Researcher: The target is coenzyme PQQ synthesis protein D (PqqD) from Couchioplanes caeruleus: MYPTSVPTALLDVRVRRIGGDFLLSRADRSYSLSDSAAFIWQQIDGRRDATEIAHRLAAEYEVATDAALADTLGVLHELTGLGLLGHAETQTGTGA

The starting antibody Fv, numbered sequentially along each chain, is: VH: QVQLQQSGAEVKKPGESLKISCKGSGYNFTKHDIGWVRQMPGKGLEWMGIIDPRRSETRYSPSFQGQVTISADKSISTAYMQWSSLKASDTAMYYCARGGPPPGVSLEARFQVRLEIWGQGTMVTVSS VL: DIQMTQSPSTLSASVGDRVTITCRASQSISNRLAWYQQKPGKAPKLLIYQASTLQSGVPSRFSGSESGTEFTLTISSLQPDDFATYYCQQYYSLPQTFGQGTKLEIK

The two are predicted to dock like this:
């Protein structure tokens, strides 16, 4: 994941809220998200890049934007590795 | 702007109870965990435990399980640590710290956070 | 529990030196490693998290790296303000654990 990457949720991912927990399910696997990871997931619309999602995280959690970008990229990387995100990314930074 | 303000230094005798506080300001208190760290005089840092103030959910280091109680009152943005009966070996500096947003996508990762903003510490001295 | 072993315990150096502090985890911790600086009578200050990400406001002479279970903190050109005790911490699993600390002293 790069700051300019545009994540997309896979269509067969189900979102559930059980007992206040935020769950993603795909196939026979389920993942309980932390509150901040759930927030990041909810910002994924196939149009926002990781930088815009990070700005939203920074505002919501009142953290510095570079810390929020590092956290956002980490969560997006983990979600991709779990097979929950579709792939749409650009090469490093300024290529846009 | 984001601050954790801890209660003042305490001088106590063995067997007395104590409750120290950690008040968060400048942020939404329920968005971040509060961790607790002990530092005995001249020694290193020891992780004691952590609380999610939104859910009032705690995790303790095995070394401190049953020795202290961590709690929070989110209506006043304050976390607490309590001893029911202090020992001389409880003499130490006690820090609270705000956890960063957890980056993990698993239930276990909820409490596995860096300690990004620290309170000034509360010195607790327990002596006969 | 994951043990964090720091080395050296004490390091003497001069202003302008490049210094390296090492922390070894007893098992894999991914990149869930933080470095803290503590000066006498003060609370610790977060320097680096996720092994290599600089906390906002930390000077760029500080850097972190990882290789397997070995993590390093490097100060590229030591300044007078950098004489302190440094701790690593893993936050990969509970309980979180700190290294024993490295005291960086003026030579």
């Amino acid at each position: 994941m790069y700051p300019t990457s545009v994540p997309t949720a896979l269509l067969d991912v189900r979102v559930r809220r059980i007992g206040g927990d935020f769950l993603l399910s795909r196939a026979d696997r389920s993942y309980s998200l932390s509150d901040s990871a759930a927030f990041i997931w909810q910002q994924i619309d196939g149009r926002r890049d990781a930088t815009e999602i990070a700005h939203r995280l920074a505002a919501e959690y009142e953290v510095a934007t570079d810390a929020a970008l590092a956290d956002t990229l980490g969560v997006l990387h983990e979600l991709t590795g779990l097979g929950l995100l579709g792939h749409a990314e650009t090469q490093t930074g300024t290529g846009a | 702007q984001v601050q954790l303000q801890q209660s003042g230094a305490e001088v106590k005798k063995p067997g007395e109870s104590l409750k120290i506080s950690c008040k968060g300001s400048g942020y939404n208190f329920t968005k971040h965990d509060i961790g607790w760290v002990r530092q005995m005089p001249g020694k290193g840092l020891e992780w004691m435990g952590i609380i999610d103030p939104r859910r009032s959910e705690t995790r303790y280091s095995p070394s401190f399980q049953g020795q202290v109680t961590i709690s929070a009152d989110k209506s006043i943005s304050t976390a607490y640590m309590q001893w029911s009966s202090l020992k001389a070996s409880d003499t130490a500096m006690y820090y609270c710290a705000r956890g960063g947003p957890p980056p993990g996508v698993s239930l276990e990762a909820r409490f596995q956070v860096r300690l990004e903003i620290w309170g000034q510490g509360t010195m607790v001295t327990v002596s006969s | 529990d994951i043990q964090m072993t720091q080395s050296p315990s004490t390091l003497s150096a001069s202003v302008g030196d490049r210094v390296t502090i090492t922390c070894r985890a007893s098992q894999s911790i991914s990149n869930r490693l933080a470095w803290y600086q503590q000066k006498p009578g003060k609370a610790p200050k977060l320097l680096i998290y996720q092994a290599s990400t600089l906390q906002s406001g930390v000077p760029s002479r500080f850097s972190g790296s990882e290789s397997g279970t070995e993590f390093t903190l490097t100060i590229s050109s030591l300044q007078p303000d950098d004489f302190a005790t440094y701790y690593c911490q893993q936050y990969y699993s509970l309980p979180q654990t700190f290294g024993q600390g490295t005291k960086l002293e003026i030579k």

Modeller: Every structure and outcome here comes from computational prediction, with nothing measured in a lab.

Researcher: Consider arginine in place of heavy Lys31 and lysine in place of heavy Leu107. Do they raise, lower or preserve binding?

Modeller: They raise predicted binding, making this design the running best. Heavy Arg31 keeps the salt bridge to target Glu60 and adds a hydrogen bond to target Tyr61. Heavy Lys107 pairs with target Asp21, which heavy Arg55 releases. Either edit could be responsible.

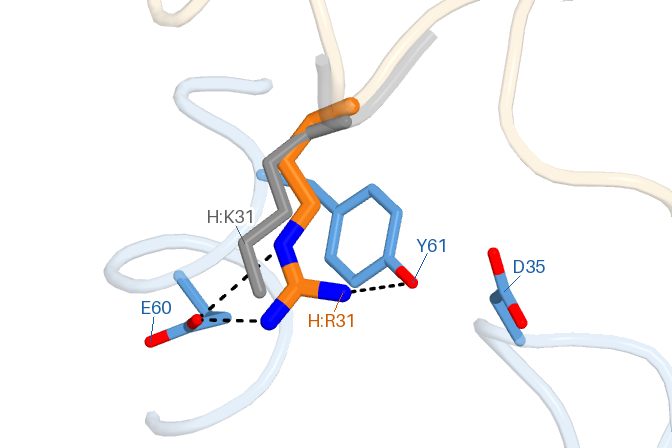
Arginine (orange) in place of heavy Lys31 (gray), with target Asp35, Glu60 and Tyr61 (blue). Here and below, any dashes link polar atoms that lie close in one sampled model; the text counts only contacts that most of the models share.

Researcher: Are lysine in place of heavy Pro102 and asparagine in place of heavy Glu116 likely to hurt the interaction?

Modeller: Yes, they are predicted to hurt it. Heavy Lys102 still rests against target Ser34 and adds a backbone hydrogen bond to target Ser36, while heavy 116 grazes target Val63 either way. These contacts leave the decline unexplained.

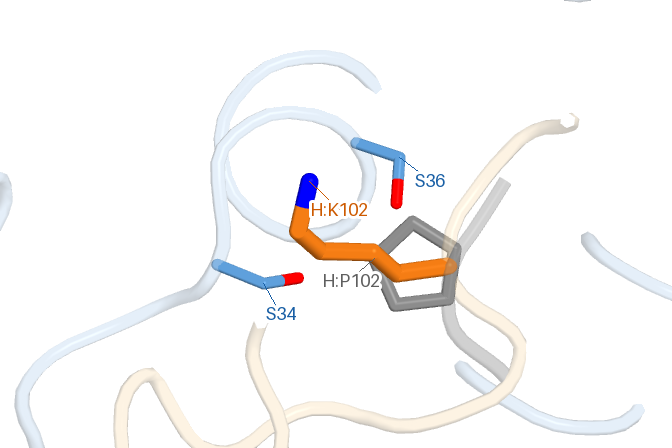
Lysine in place of heavy Pro102, with target Ser34 and Ser36.

Researcher: Imagine the running best with only aspartate in place of heavy Arg114. How does its affinity compare?

Modeller: Predicted affinity is far lower, and no reliable bound arrangement emerges. The arginine forms a salt bridge with target Asp71, so reversing its charge plausibly turns attraction into repulsion.

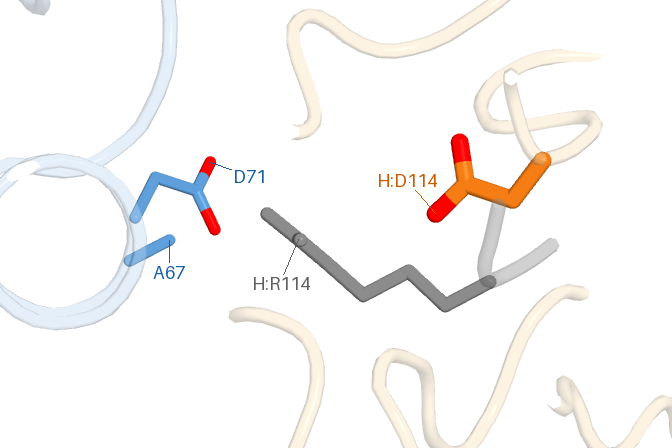
Aspartate in place of heavy Arg114, with target Ala67 and Asp71.

Researcher: Judge glutamine in place of heavy Arg31 with tyrosine in place of light Ser56: does binding drop?

Modeller: Yes, modelled binding drops. Glutamine hydrogen-bonds to target Glu60 but loses the salt bridge and the contacts with target Tyr61. Light Tyr56 settles against target Ala64. The lost charge may matter, though neither edit is isolated.

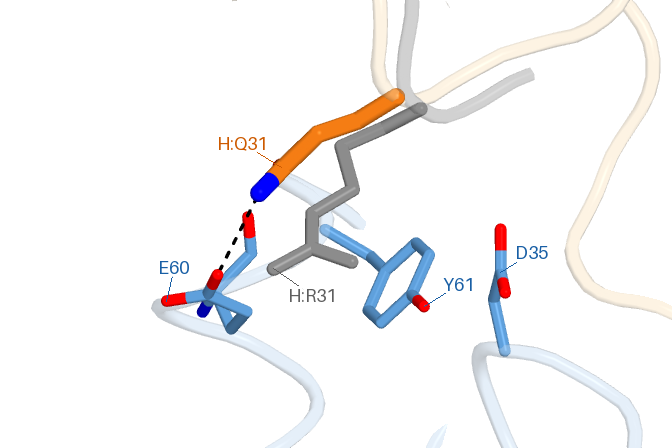
Glutamine in place of heavy Arg31, with target Asp35, Glu60 and Tyr61.

Researcher: Does histidine in place of heavy Pro103 raise, lower or preserve binding?

Modeller: It lowers predicted binding. Proline only brushes target Val75 and Glu78, whereas histidine hydrogen-bonds to target Asp71. However, heavy Arg31 loses its hydrogen bond to target Tyr61, which may contribute to the decline.

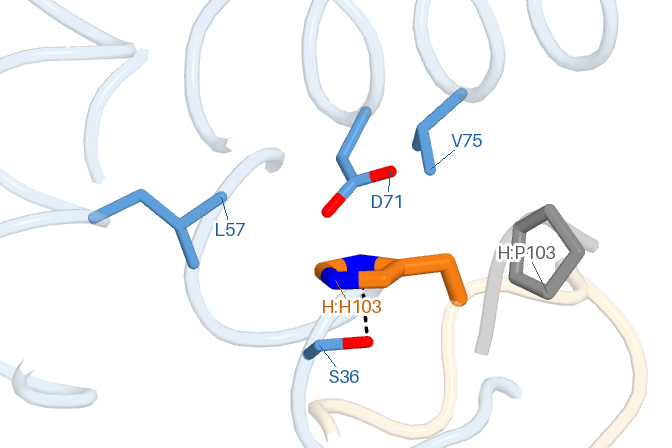
Histidine in place of heavy Pro103, with target Ser36, Leu57, Asp71 and Val75.

Researcher: Is threonine in place of heavy Gly104 likely to hurt?

Modeller: No, it is expected to help, and this becomes the running best. Glycine's backbone hydrogen bond to target Ser34 gives way to one from threonine's hydroxyl to target Glu78. Heavy Val105 also gains contact with target Leu33, suggesting a better-seated loop.

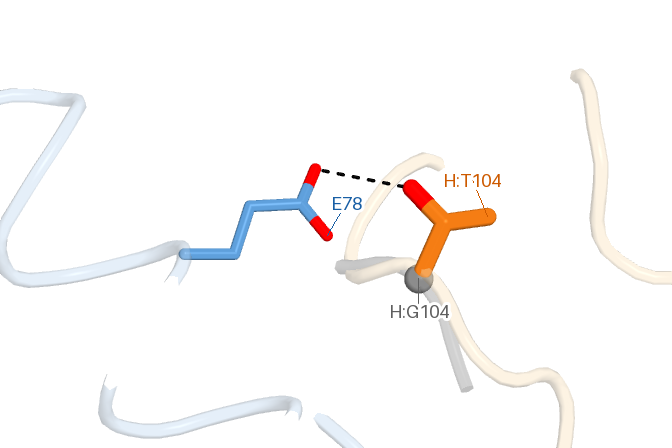
Threonine in place of heavy Gly104, with target Glu78.

Researcher: Imagine threonine in place of heavy Gly100, phenylalanine in place of heavy Pro103 and leucine in place of heavy Val105. How does affinity compare?

Modeller: Computed affinity is higher, and all three edits carry forward. The antibody shifts on the target. Where proline hardly makes contact, heavy Phe103 lies against target Ser36, Leu57, Tyr61, Val63 and Asp71, a partly hydrophobic patch suited to its ring. Heavy Leu105, like valine, meets target Leu33, Glu78 and Leu79, while heavy 100 still makes no lasting contact. Credit cannot be divided among them.

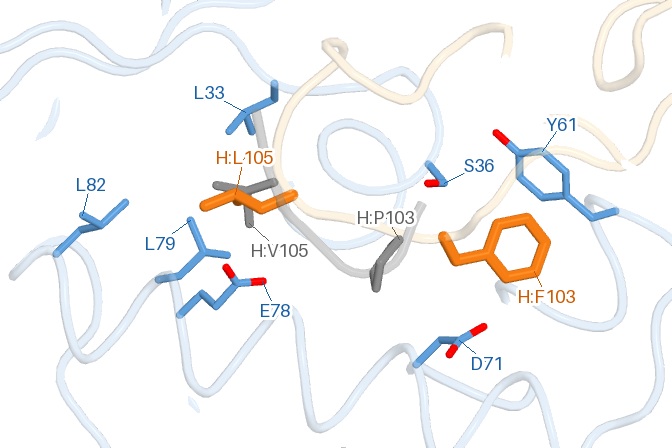
Leucine in place of heavy Val105 and phenylalanine in place of heavy Pro103, with target residues including Leu33, Tyr61 and Leu79.

Researcher: Judge lysine in place of heavy Leu105: does binding drop?

Modeller: Yes, predicted binding drops sharply. Lysine keeps leucine's neighbours and also reaches target Leu82. Burying a charge among leucines probably costs too much, even beside target Glu78.

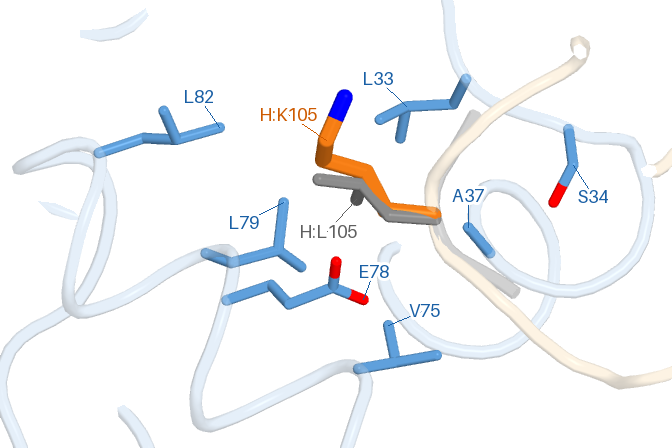
Lysine in place of heavy Leu105, with target residues including Leu33, Glu78, Leu79 and Leu82.

Researcher: Consider tyrosine in place of heavy Phe111. Does it raise, lower or preserve binding?

Modeller: It raises modelled binding and joins the running best. Neither ring touches the target consistently, so the contacts do not explain the gain.

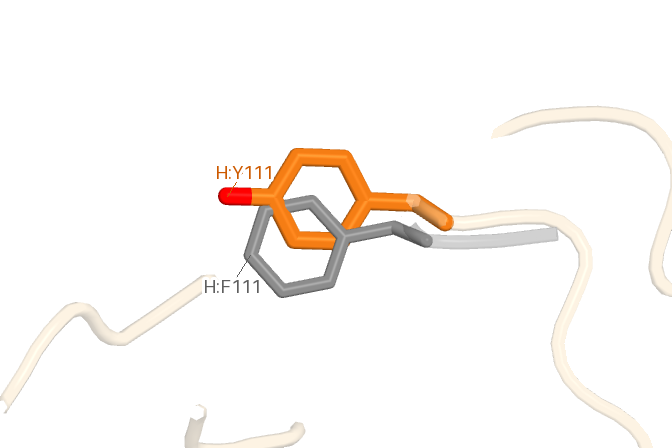
Tyrosine in place of heavy Phe111, with no target residue close enough to show.

Researcher: Are glycine in place of heavy Arg55, isoleucine in place of heavy Pro102 and leucine in place of heavy Phe103 likely to hurt?

Modeller: Yes, they are predicted to hurt badly, leaving no trustworthy bound structure. Glycine cannot reproduce arginine's salt bridge to target Asp35, and leucine may cover less of the patch around target Tyr61. Losing proline could also loosen the loop, so the cause is unresolved.

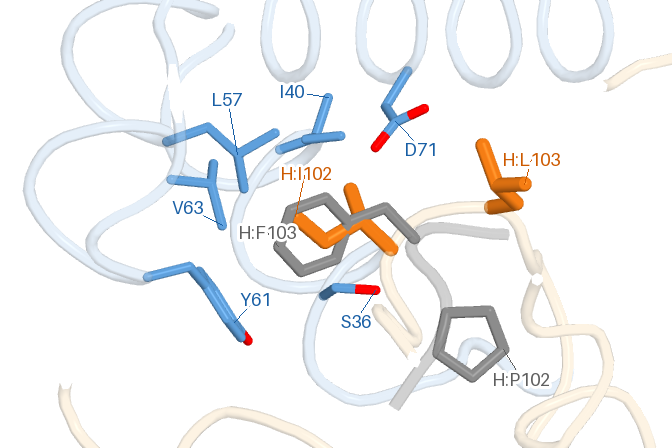
Leucine in place of heavy Phe103 and isoleucine in place of heavy Pro102, with target residues including Ser36, Leu57 and Tyr61.

Researcher: Imagine only leucine in place of heavy Pro102. How does affinity compare with the running best?

Modeller: Expected affinity is lower. Both residues merely skim target Ser36, so proline's value may lie in restraining the loop's backbone.

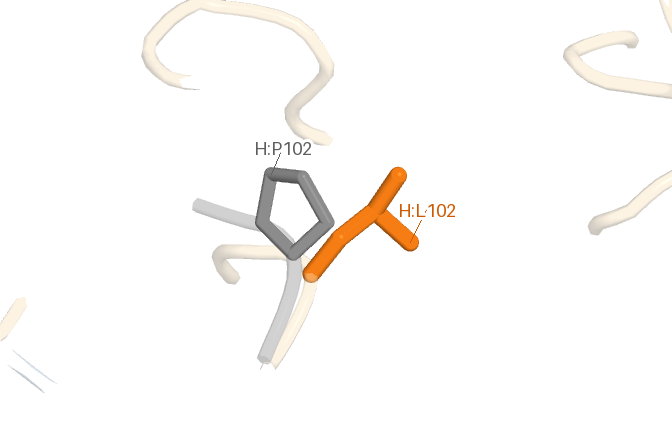
Leucine in place of heavy Pro102, with no target residue near enough to draw.

Researcher: Judge serine in place of heavy Arg54, threonine in place of heavy Ser106 and proline in place of heavy Ala109: does binding drop?

Modeller: Yes, computed binding drops steeply. Heavy 54 loses a faint contact with target Asp35, heavy 106 still grazes target Ser32 and Ser34, and heavy 109 has no steady partner either way. Heavy His32 stops packing against target Tyr61. Such modest changes do not readily explain so large a loss.

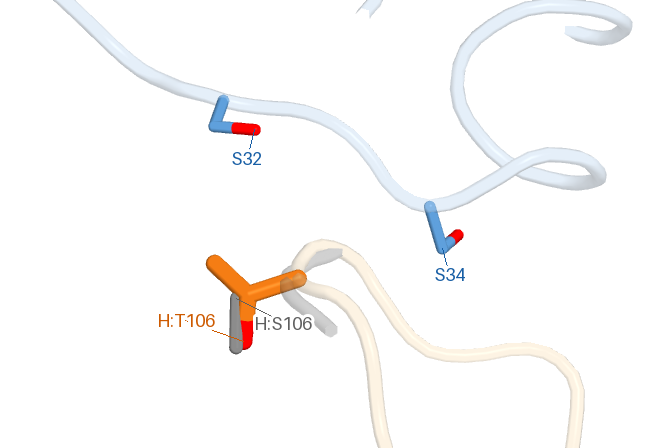
Threonine in place of heavy Ser106, with target Ser32 and Ser34.

Researcher: Does phenylalanine in place of heavy Leu105 raise, lower or preserve binding?

Modeller: It roughly preserves predicted binding, so leucine stays. The ring additionally reaches target Ala37, Val75 and Leu82, but heavy Phe103 loses target Tyr61 and Val63. The gains and losses may cancel.

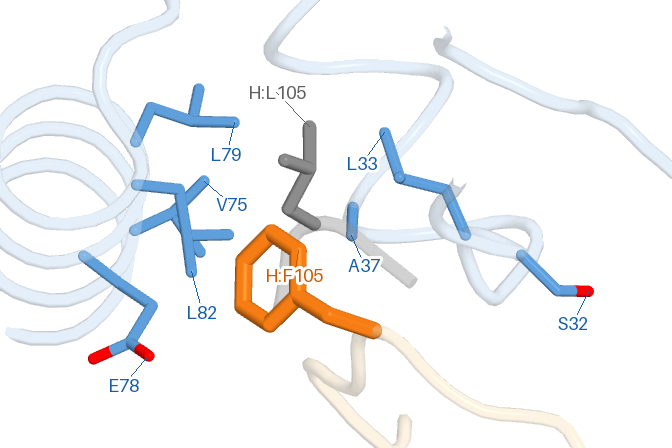
Phenylalanine in place of heavy Leu105, with the old binder overlaid on the new pose and target residues including Leu33, Val75 and Leu82.

Researcher: Are phenylalanine in place of heavy His32 and aspartate in place of heavy Arg55 likely to hurt?

Modeller: Yes, a large loss is predicted. Phenylalanine still touches target Tyr61 but cannot make histidine's hydrogen bond to its backbone. Aspartate gives up arginine's links to target Gly20 and Asp35 and brings negative charge toward an acidic region. Both edits may contribute.

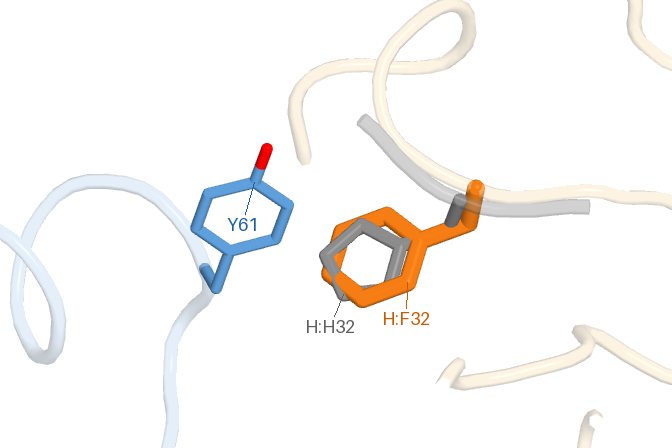
Phenylalanine in place of heavy His32, with target Tyr61.

Researcher: Imagine just lysine in place of heavy Arg55. How does affinity compare?

Modeller: Modelled affinity is comparable, and arginine stays. Lysine keeps the salt bridge to target Asp35 without the hydrogen bond to target Gly20's backbone, suggesting that the charge matters more.

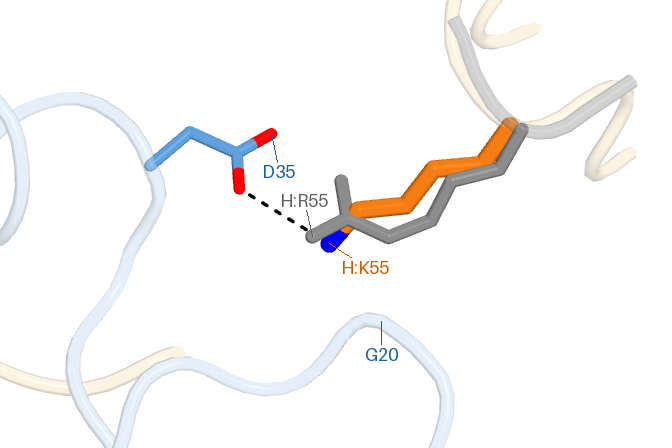
Lysine in place of heavy Arg55, with target Gly20 and Asp35.

Researcher: Judge serine in place of heavy Arg54, leucine in place of heavy Pro102 and threonine in place of heavy Ser106: does binding drop?

Modeller: Yes, predicted binding drops. Heavy 54 again loses its glancing contact with target Asp35, while the other two positions remain marginal. Heavy Leu102 is unfavorable alone and may account for this. The steeper fall in the related design containing heavy Pro109 suggests that proline there disturbs the loop, though that edit is never isolated.

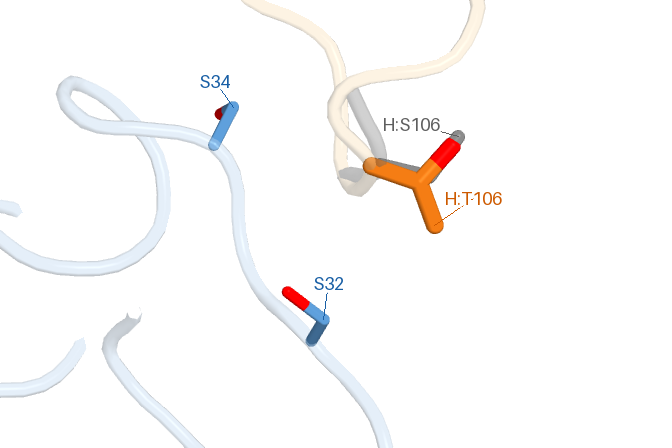
Threonine in place of heavy Ser106, beside target Ser32 and Ser34.

Researcher: Which design is best overall?

Modeller: The one carrying heavy Arg31, Thr100, Phe103, Thr104, Leu105, Lys107 and Tyr111. Its interface is confidently modelled, and its predicted binding is far better than the starting design's.

Its sequence is: VH: QVQLQQSGAEVKKPGESLKISCKGSGYNFTRHDIGWVRQMPGKGLEWMGIIDPRRSETRYSPSFQGQVTISADKSISTAYMQWSSLKASDTAMYYCARGTPPFTLSKEARYQVRLEIWGQGTMVTVSS VL: DIQMTQSPSTLSASVGDRVTITCRASQSISNRLAWYQQKPGKAPKLLIYQASTLQSGVPSRFSGSESGTEFTLTISSLQPDDFATYYCQQYYSLPQTFGQGTKLEIK

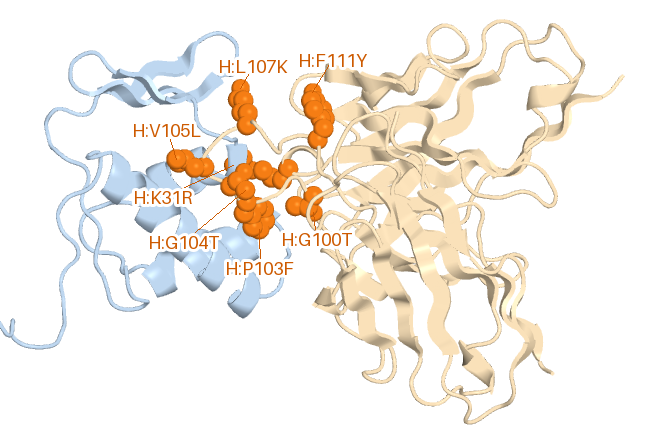
The whole final complex, with the target pale blue, the binder pale orange and side chains differing from the start as orange spheres.

Researcher: What does this target want from a binder?

Modeller: The predictions favor hydrophobic anchors on the third heavy loop, with positive charges around them. Heavy Phe103 covers target Leu57, Tyr61 and Val63, while leucine or phenylalanine at heavy 105 meets target Leu33 and Leu79. Heavy Arg31, arginine or lysine at heavy 55, and heavy Lys107 pair with target Glu60, Asp35 and Asp21 respectively, and heavy His32 hydrogen-bonds to target Tyr61's backbone. Several of these preferences rest on combined edits, whereas single edits support heavy Pro102, Thr104, Tyr111 and Arg114.

The predictions disfavor acidic side chains facing the target's acids, lysine in the hydrophobic site at heavy 105, histidine at heavy 103, replacing heavy Pro102 and, less certainly, proline at heavy 109.